# Fitting a minibinder to CcdB, one side chain at a time

A surface that mixes oily side chains with exposed backbone poses an awkward chemical problem. Covering the oily parts is favorable, but any polar group stripped of water along the way needs a new hydrogen-bonding partner. The bacterial toxin CcdB presents such a site, with leucines and phenylalanines lying among polar loop residues near the end of its chain.

This series compared variants of an 83-residue minibinder against that site. All structures and binding effects described here were computed, and none was measured.

The target sequence: MSRLNVFKNPDGAGYLLDVQADLLDHLNTRVVVPLLPLNDAPLPAKTLNPVFELEGESVAMVTQFLAAVPASLLRTPVTTLEARRGDITAALDLLFHGF

The starting binder: SDETPEEEQDAYDAFAQVAADYLQAVKNGDTIAAERFKAILKRFALRPGAVKYFRMVVEAYKDDPEAYRLLKGILEEAERELQ

Computed backbone of the complex, before any changes:
């Protein structure tokens, strides 16, 4: 179960949120969005950049920074943000469709 | 269709954030990222009633001539597509 799983960012601060549909789990790449600590993030916009509490830390979903990464980077999830699916979906909808 | 003050601020903030990302990408010489952020700004502006927020963001840069020039150019492209 990969969608909305959260992984530690191997190359820096924060995490990677897997936003790729489960139907596509067999691909060699995953679409992820960075979750950056508020100290390292731009000033978050309410809908585009929802804020989450992970491991005692506030992080912002920097939706406009989404990227495809090799699936091999996404090993053991730290947690899931399934409970925040609505906020994540709204951010992605805004990014791809506008207001 | 009637927007609350909170919804207006949210729209403005989204334009402001992506505009800042665009300017940083240009400063870094990252042309691929700059084109992505430009496309996002134009997509946001093409929604009904939204271009006014981008215009407000552009005017907020009036005292930074290079940023103003760059963002104004994108706004003009978006306005042409709106006809």
């Amino acid at each position: 179960m990969s969608r909305l799983n959260v992984f530690k960012n191997p190359d820096g601060a924060g995490y990677l949120l897997d936003v790729q549909a489960d139907l596509l789990d067999h691909l060699n790449t995953r679409v992820v969005v960075p979750l950056l600590p508020l100290n390292d993030a731009p000033l978050p916009a309410k809908t585009l950049n929802p804020v989450f509490e992970l491991e005692g830390e506030s992080v912002a979903m920097v939706t406009q920074f989404l990227a495809a990464v090799p699936a091999s980077l996404l090993r053991t999830p730290v947690t899931t943000l399934e409970a925040r699916r609505g906020d994540i979906t709204a951010a992605l909808d805004l990014l791809f469709h506008g207001f | 269709s009637d927007e609350t003050p909170e919804e207006e601020q949210d729209a403005y903030d989204a334009f402001a954030q992506v505009a800042a990302d665009y300017l940083q990408a240009v400063k870094n010489g990252d042309t691929i990222a700059a084109e992505r952020f430009k496309a996002i700004l134009k997509r946001f502006a093409l929604r009904p009633g939204a271009v006014k927020y981008f215009r407000m963001v552009v005017e907020a840069y009036k005292d930074d001539p290079e940023a103003y020039r760059l963002l104004k150019g994108i706004l003009e492209e978006a306005e042409r597509e709106l006809q």

The binder met CcdB with its first two helices and the loop after the second. A script chose each mutation and applied it to the best design so far, called the parent.

## R47P

Binder R47, in the loop after helix 2, lay against target G98 and F99 and hydrogen-bonded to the F99 backbone. Relative to the parent, R47P made the predicted interaction neither appreciably stronger nor weaker.

Proline kept contact with target F99 but gave up G98 and the hydrogen bond, suggesting that arginine's charge and reach added little net benefit. The starting design remained the parent.

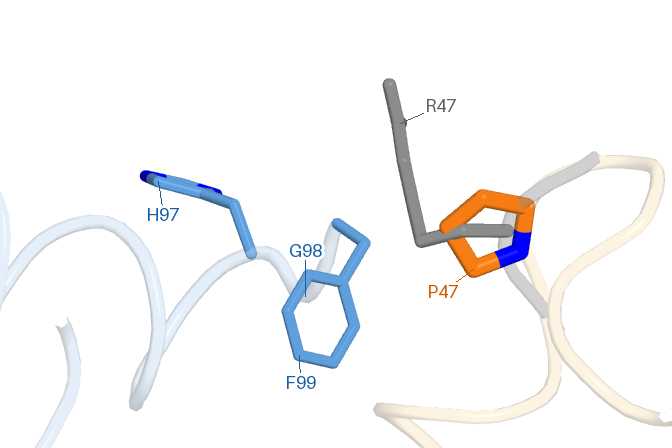
R47P, with the old side chain in gray, the new one in orange, and target H97, G98 and F99 in blue. Here and below, any dashes link polar atoms that lie close in one sampled model; the discussion ignores those that don't recur across predictions.

## F44W

On helix 2, binder F44 nestled among target L94, G98 and F99. F44W greatly strengthened predicted binding.

Tryptophan kept those neighbors, reached target L48, and hydrogen-bonded to the backbone of L94 and L95, although binder R47 no longer rested on F99. The larger indole ring probably filled the space better while offering an NH donor that phenylalanine lacks. This mutant became the parent.

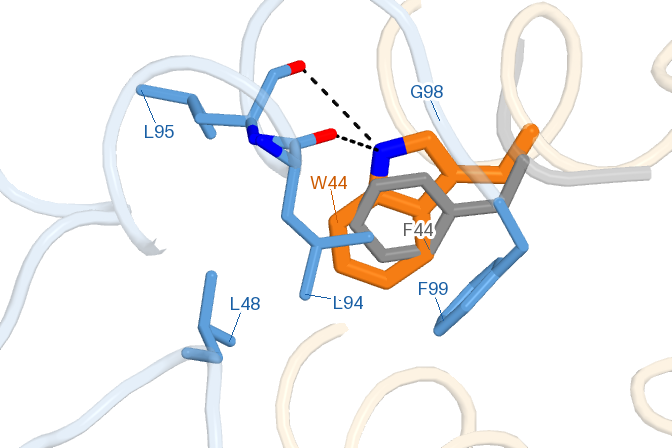
F44W among target L48, L94, L95, G98 and F99.

## D21E

Binder D21, on helix 1, hydrogen-bonded to target Q64 and touched F65. On this prediction, D21E would make binding much weaker.

Glutamate preserved those interactions and also pressed against target Q64, so the contacts did not explain the loss. Its extra methylene may have brought strain or a greater cost of holding the side chain still. The parent kept D21.

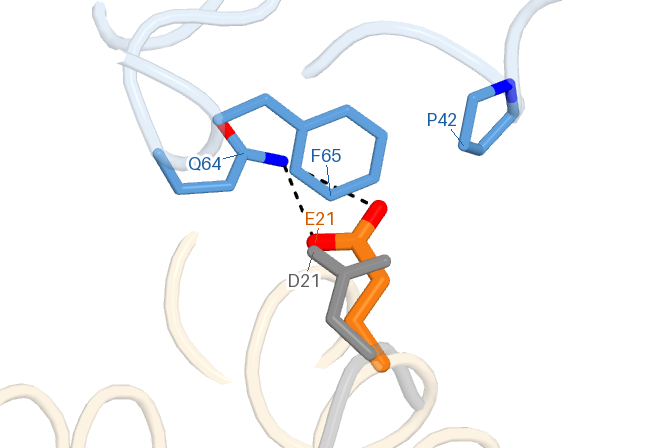
D21E beside target P42, Q64 and F65.

## A11K

The small methyl group of binder A11, on helix 1, sat against target F99. Compared with the parent, A11K made the modelled interaction stronger.

Lysine touched the same residue and found no new partner. Its hydrocarbon stem may have covered F99 better, or its charge may have suited the nearby end of the target chain, though no salt bridge appeared. A11K was carried forward alongside F44W.

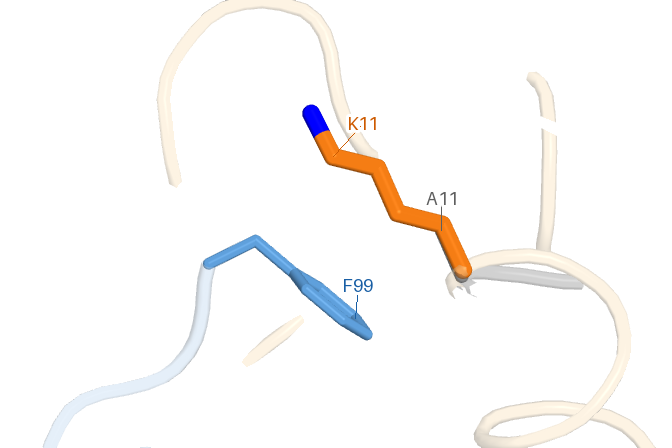
A11K next to target F99.

## R47Y

In this parent, the binder's loop residue R47 touched target G98 and hydrogen-bonded to the backbone of F99. R47Y sharply weakened predicted binding.

The mutant could not be placed reliably on CcdB, leaving no new contacts to interpret. Since proline had been tolerated earlier, tyrosine's bulky ring was a likelier culprit than the missing arginine. The mutation was dropped.

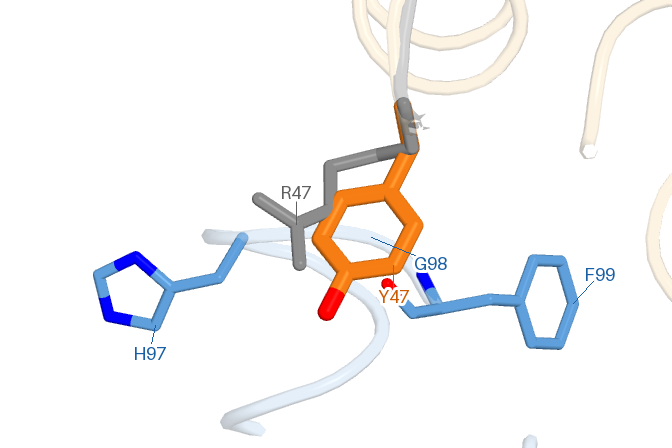
R47Y laid onto the parent's pose, near target H97, G98 and F99.

## W44V

Binder W44 spanned target L48, L94, G98 and F99, and in this parent its hydrogen bond went to the L94 backbone. The calculation indicated that W44V would make binding far weaker.

No trustworthy bound arrangement emerged. Valine is hydrophobic, but it has neither the reach of an aromatic ring nor a side-chain donor, and it probably left a gap. Tryptophan stayed.

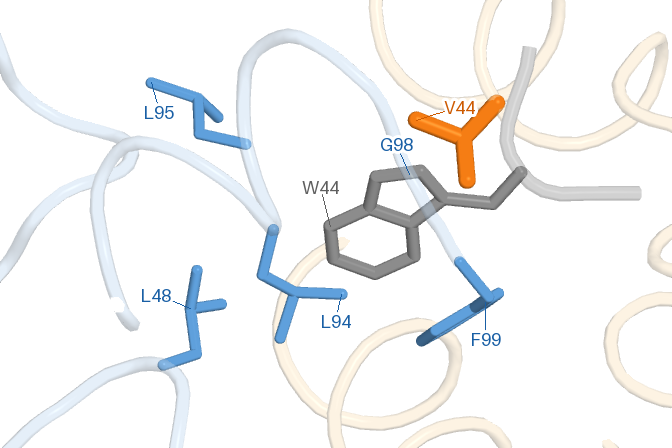
W44V with target L48, L94, L95, G98 and F99.

## A33M

Binder A33, on helix 2, had no consistent contact with CcdB. Relative to the parent, A33M made the computed interaction stronger.

Methionine reached target F65. Elsewhere, binder R36 gained a hydrogen bond to the backbone of target Q64, while binder R43 lost contact with target F96. The longer, flexible side chain plausibly extended the hydrophobic interface to a ring that alanine could not reach. The parent now carried F44W+A11K+A33M.

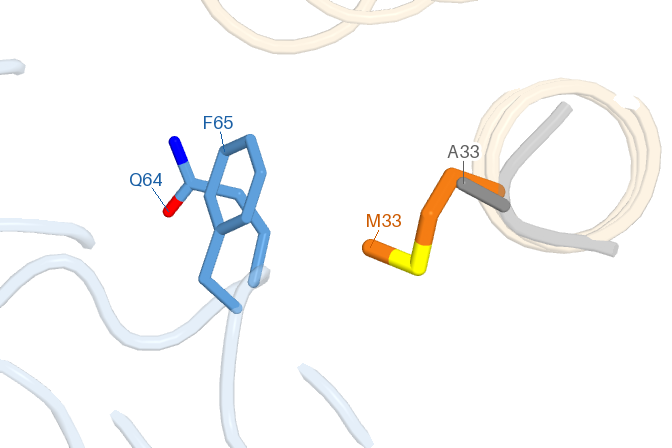
A33M beside target Q64 and F65.

## D10H

From helix 1, binder D10 hydrogen-bonded to both the backbone and the side chain of target T47. D10H was predicted to weaken binding severely.

The mutant's position on the target was uncertain. A compact carboxylate can accept hydrogen bonds from a backbone NH and a threonine hydroxyl together, an arrangement that histidine's mostly neutral ring probably could not reproduce. D10 was retained.

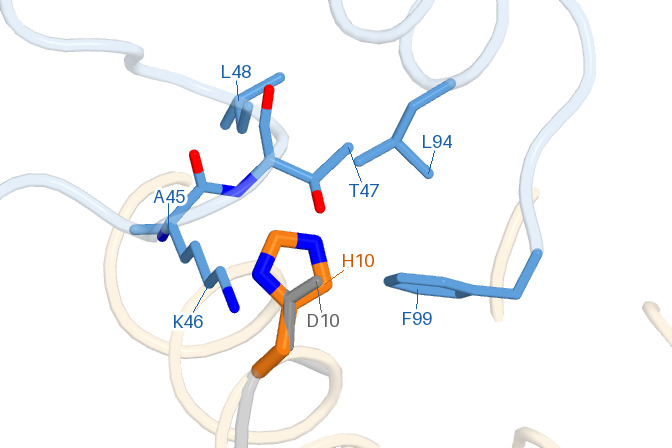
D10H laid onto the parent's pose, with target A45, K46, T47, L48, L94 and F99.

## D13V

One helical turn along, binder D13 rested against target A45. On this prediction, D13V would leave binding much weaker.

There was no dependable model of the complex to show why. Valine might seem a natural neighbor for alanine, but it branches close to the backbone and tends to destabilize helices. That, or the loss of a well-hydrated charge, may have mattered. The parent was unchanged.

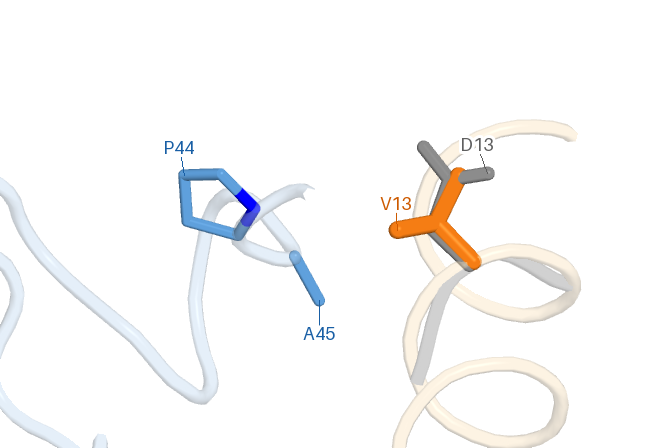
D13V superimposed on the parent's pose, beside target P44 and A45.

## Q17L

Binder Q17, also on helix 1, leaned on target P42. Against the parent, Q17L made the predicted interaction far weaker.

Leucine touched target P42, P44 and A45, so the wider contact gave no explanation for the result. Perhaps a polar amide was better suited to lying beside this loop's backbone and the surrounding water. Glutamine was kept.

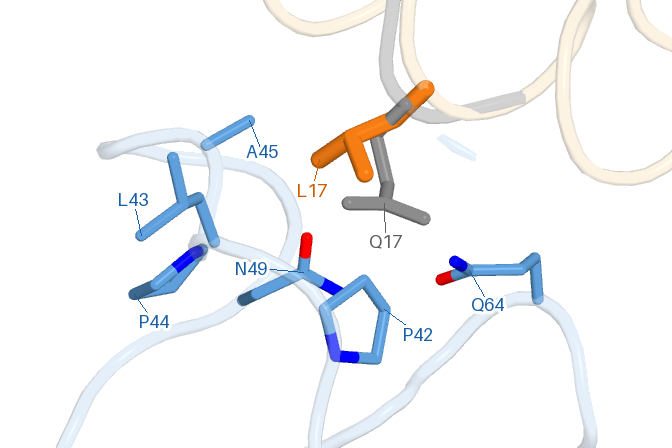
Q17L near target P42, L43, P44, A45, N49 and Q64.

## I40M

On helix 2, binder I40 made a hydrophobic contact with target L95. I40M greatly weakened modelled binding.

Methionine still met target L95 and also reached Q64, so no missing contact accounted for the drop. Isoleucine's compact, branched shape may have fitted a space that the more flexible chain filled less well. The mutant was set aside.

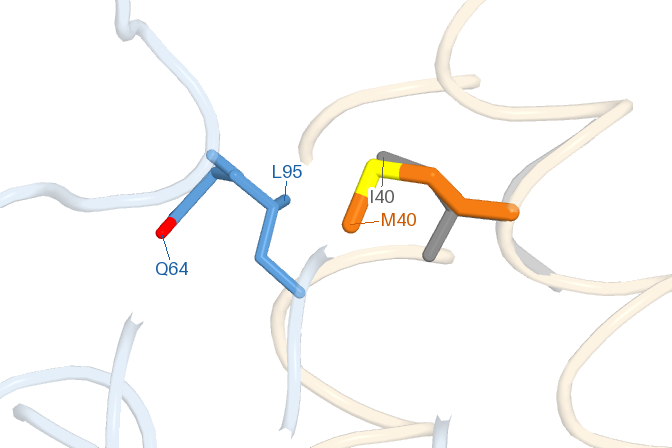
I40M with target Q64 and L95.

## R47S

Back in the binder's loop, R47 still contacted target G98 and the backbone of F99. By this calculation, R47S would make binding little different.

Serine touched target F99 and hydrogen-bonded to its backbone. Binder D10 gained a hydrogen bond to the backbone of target K46, while binder W44 lost contact with target G98. Together with the proline and tyrosine mutants, this suggested a position that tolerated small or flexible residues more readily than a large aromatic one. With no clear gain, R47 stayed.

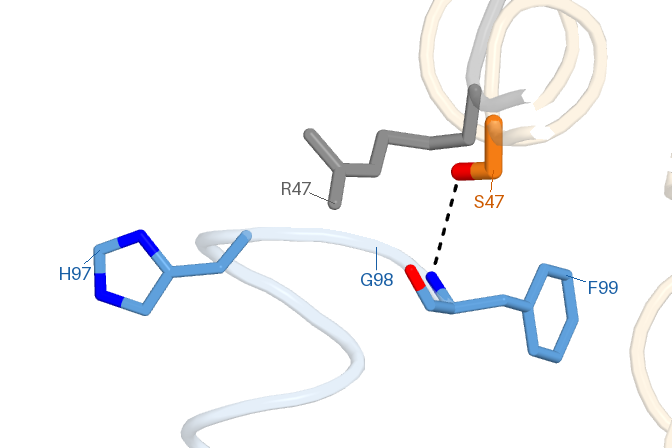
R47S beside target H97, G98 and F99.

## D10E

Binder D10 held the backbone and side chain of target T47, and D10E lengthened it while preserving its charge. Relative to the parent, the mutation made the expected interaction much weaker.

Glutamate kept the hydrogen bond to the T47 side chain but lost the one to its backbone, and binder Q17 came away from target P42. Negative charge alone was apparently insufficient without aspartate's shorter reach. The mutation was not kept.

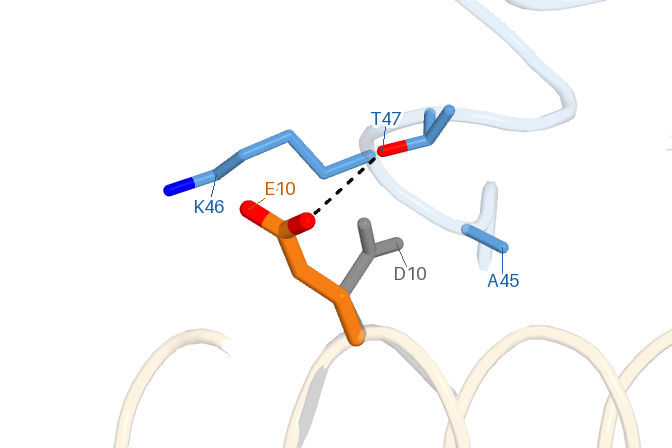
D10E next to target A45, K46 and T47.

## D10Y

This mutant put a phenol ring in place of the binder carboxylate that engaged target T47. D10Y heavily weakened predicted binding.

The complex could not be modelled with confidence. Tyrosine can form hydrogen bonds, but its hydroxyl sits at the far end of a rigid ring and would probably overshoot the groups that aspartate met. The parent again kept D10.

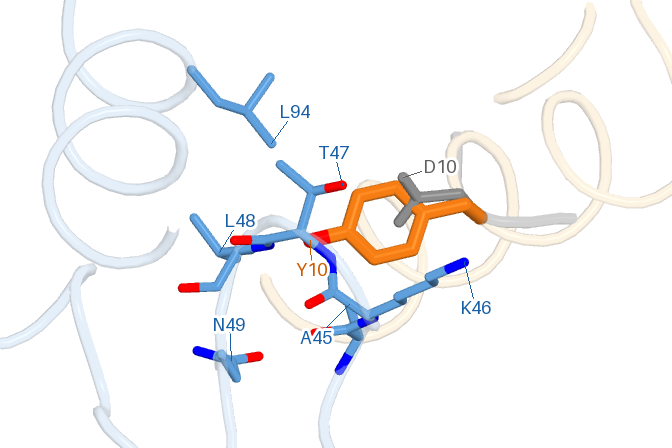
D10Y laid onto the parent's pose, with target A45 through N49 and L94.

## R36V

Binder R36 reached from helix 2 to hydrogen-bond with the backbone of target Q64 and L66. On this prediction, R36V would make binding far weaker.

Valine made no lasting contact with CcdB, and binder M33 lost its hold on target F65. Arginine's long arm and donor-rich tip likely served the backbone carbonyls while helping to keep the neighboring methionine seated. R36 remained.

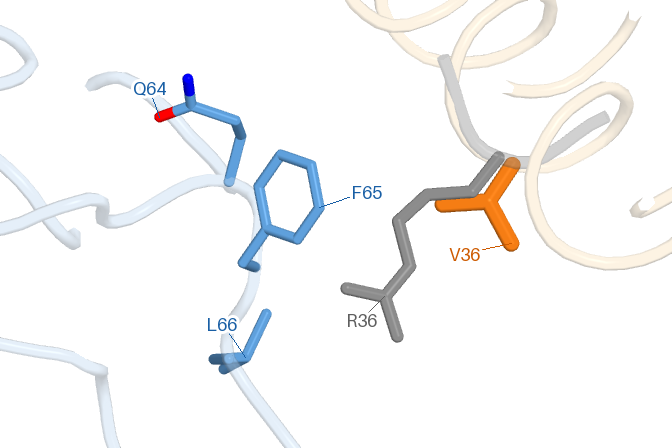
R36V near target Q64, F65 and L66.

## F15R

The ring of binder F15, on helix 1, lay against target F99. Compared with the parent, F15R made the computed interaction weaker.

Arginine only grazed target G98. Binder A14 and W44 both lost contact with target F99, and binder R47 traded its hydrogen bond to that residue for simple packing. In return, A14 touched target L48 and W44 hydrogen-bonded to the backbone of target L95. Those gains apparently could not offset disturbing the hydrophobic cradle around F99, and F15 was retained.

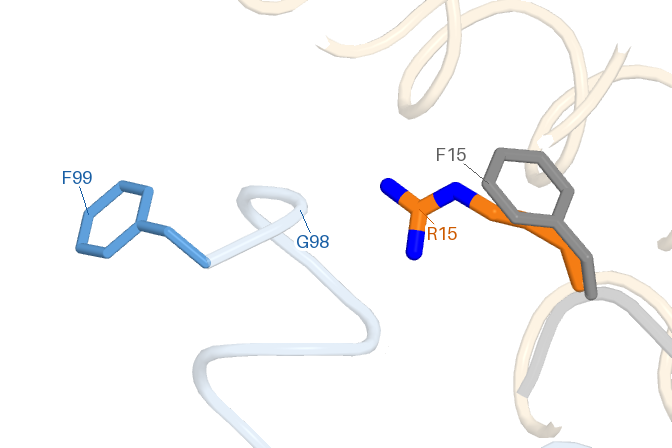
F15R beside target G98 and F99.

## D10F

Here binder D10, the hydrogen-bonding partner of target T47, became a nonpolar aromatic residue. D10F was predicted to weaken binding by a wide margin.

No reliable placement on CcdB was found. Phenylalanine's side chain cannot replace aspartate's hydrogen bonds, and the result fitted the inference from the other mutants here that the target loop favored a short carboxylate. The parent stood.

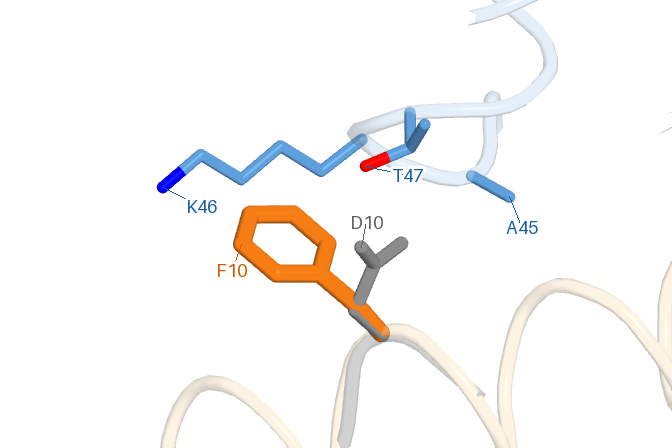
D10F superimposed on the parent's pose, near target A45, K46 and T47.

## F44W+A11K+A33M

The best design overall carried F44W+A11K+A33M. Its predicted binding was far better than that of the starting design, and its interface was modelled with confidence.

The final sequence: SDETPEEEQDKYDAFAQVAADYLQAVKNGDTIMAERFKAILKRWALRPGAVKYFRMVVEAYKDDPEAYRLLKGILEEAERELQ

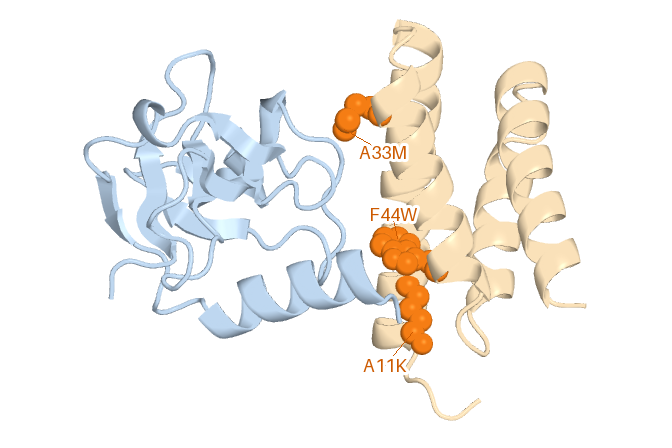
The whole final complex, with CcdB in pale blue, the binder in pale orange, and the side chains from F44W+A11K+A33M as orange spheres.

## What CcdB wants from a binder

The predictions favored a hydrophobic enclosure around the target's terminal F99, built from binder K11, A14, F15 and W44. Position 44 gave the largest gain, with a broad aromatic ring that could also donate a hydrogen bond to the target backbone. Lysine was preferred to alanine at 11, and isoleucine to methionine at 40, opposite target L95. At target F65, the models favored the reach of binder M33, which joined F37 on that ring. Binder A14 and F37 were never varied, so their roles rested on contacts alone.

The favored polar contacts were particular about geometry: aspartate at binder 10 for target T47, aspartate at 21 for target Q64, and arginine at 36 for the backbone of target Q64 and L66. Binder D13 and Q17 also fared much better than their hydrophobic replacements. Binder position 47 was more forgiving, accepting arginine, proline or serine, though not tyrosine.

The predictions argued against lengthening the aspartates at binder 10 and 21, putting a ring at 10, shrinking 36 or 44 to valine, or replacing the ring at 15 with arginine. They also warned against judging a side chain by how much it touches, since D21E, Q17L and I40M all widened their contacts and were all expected to bind far more weakly.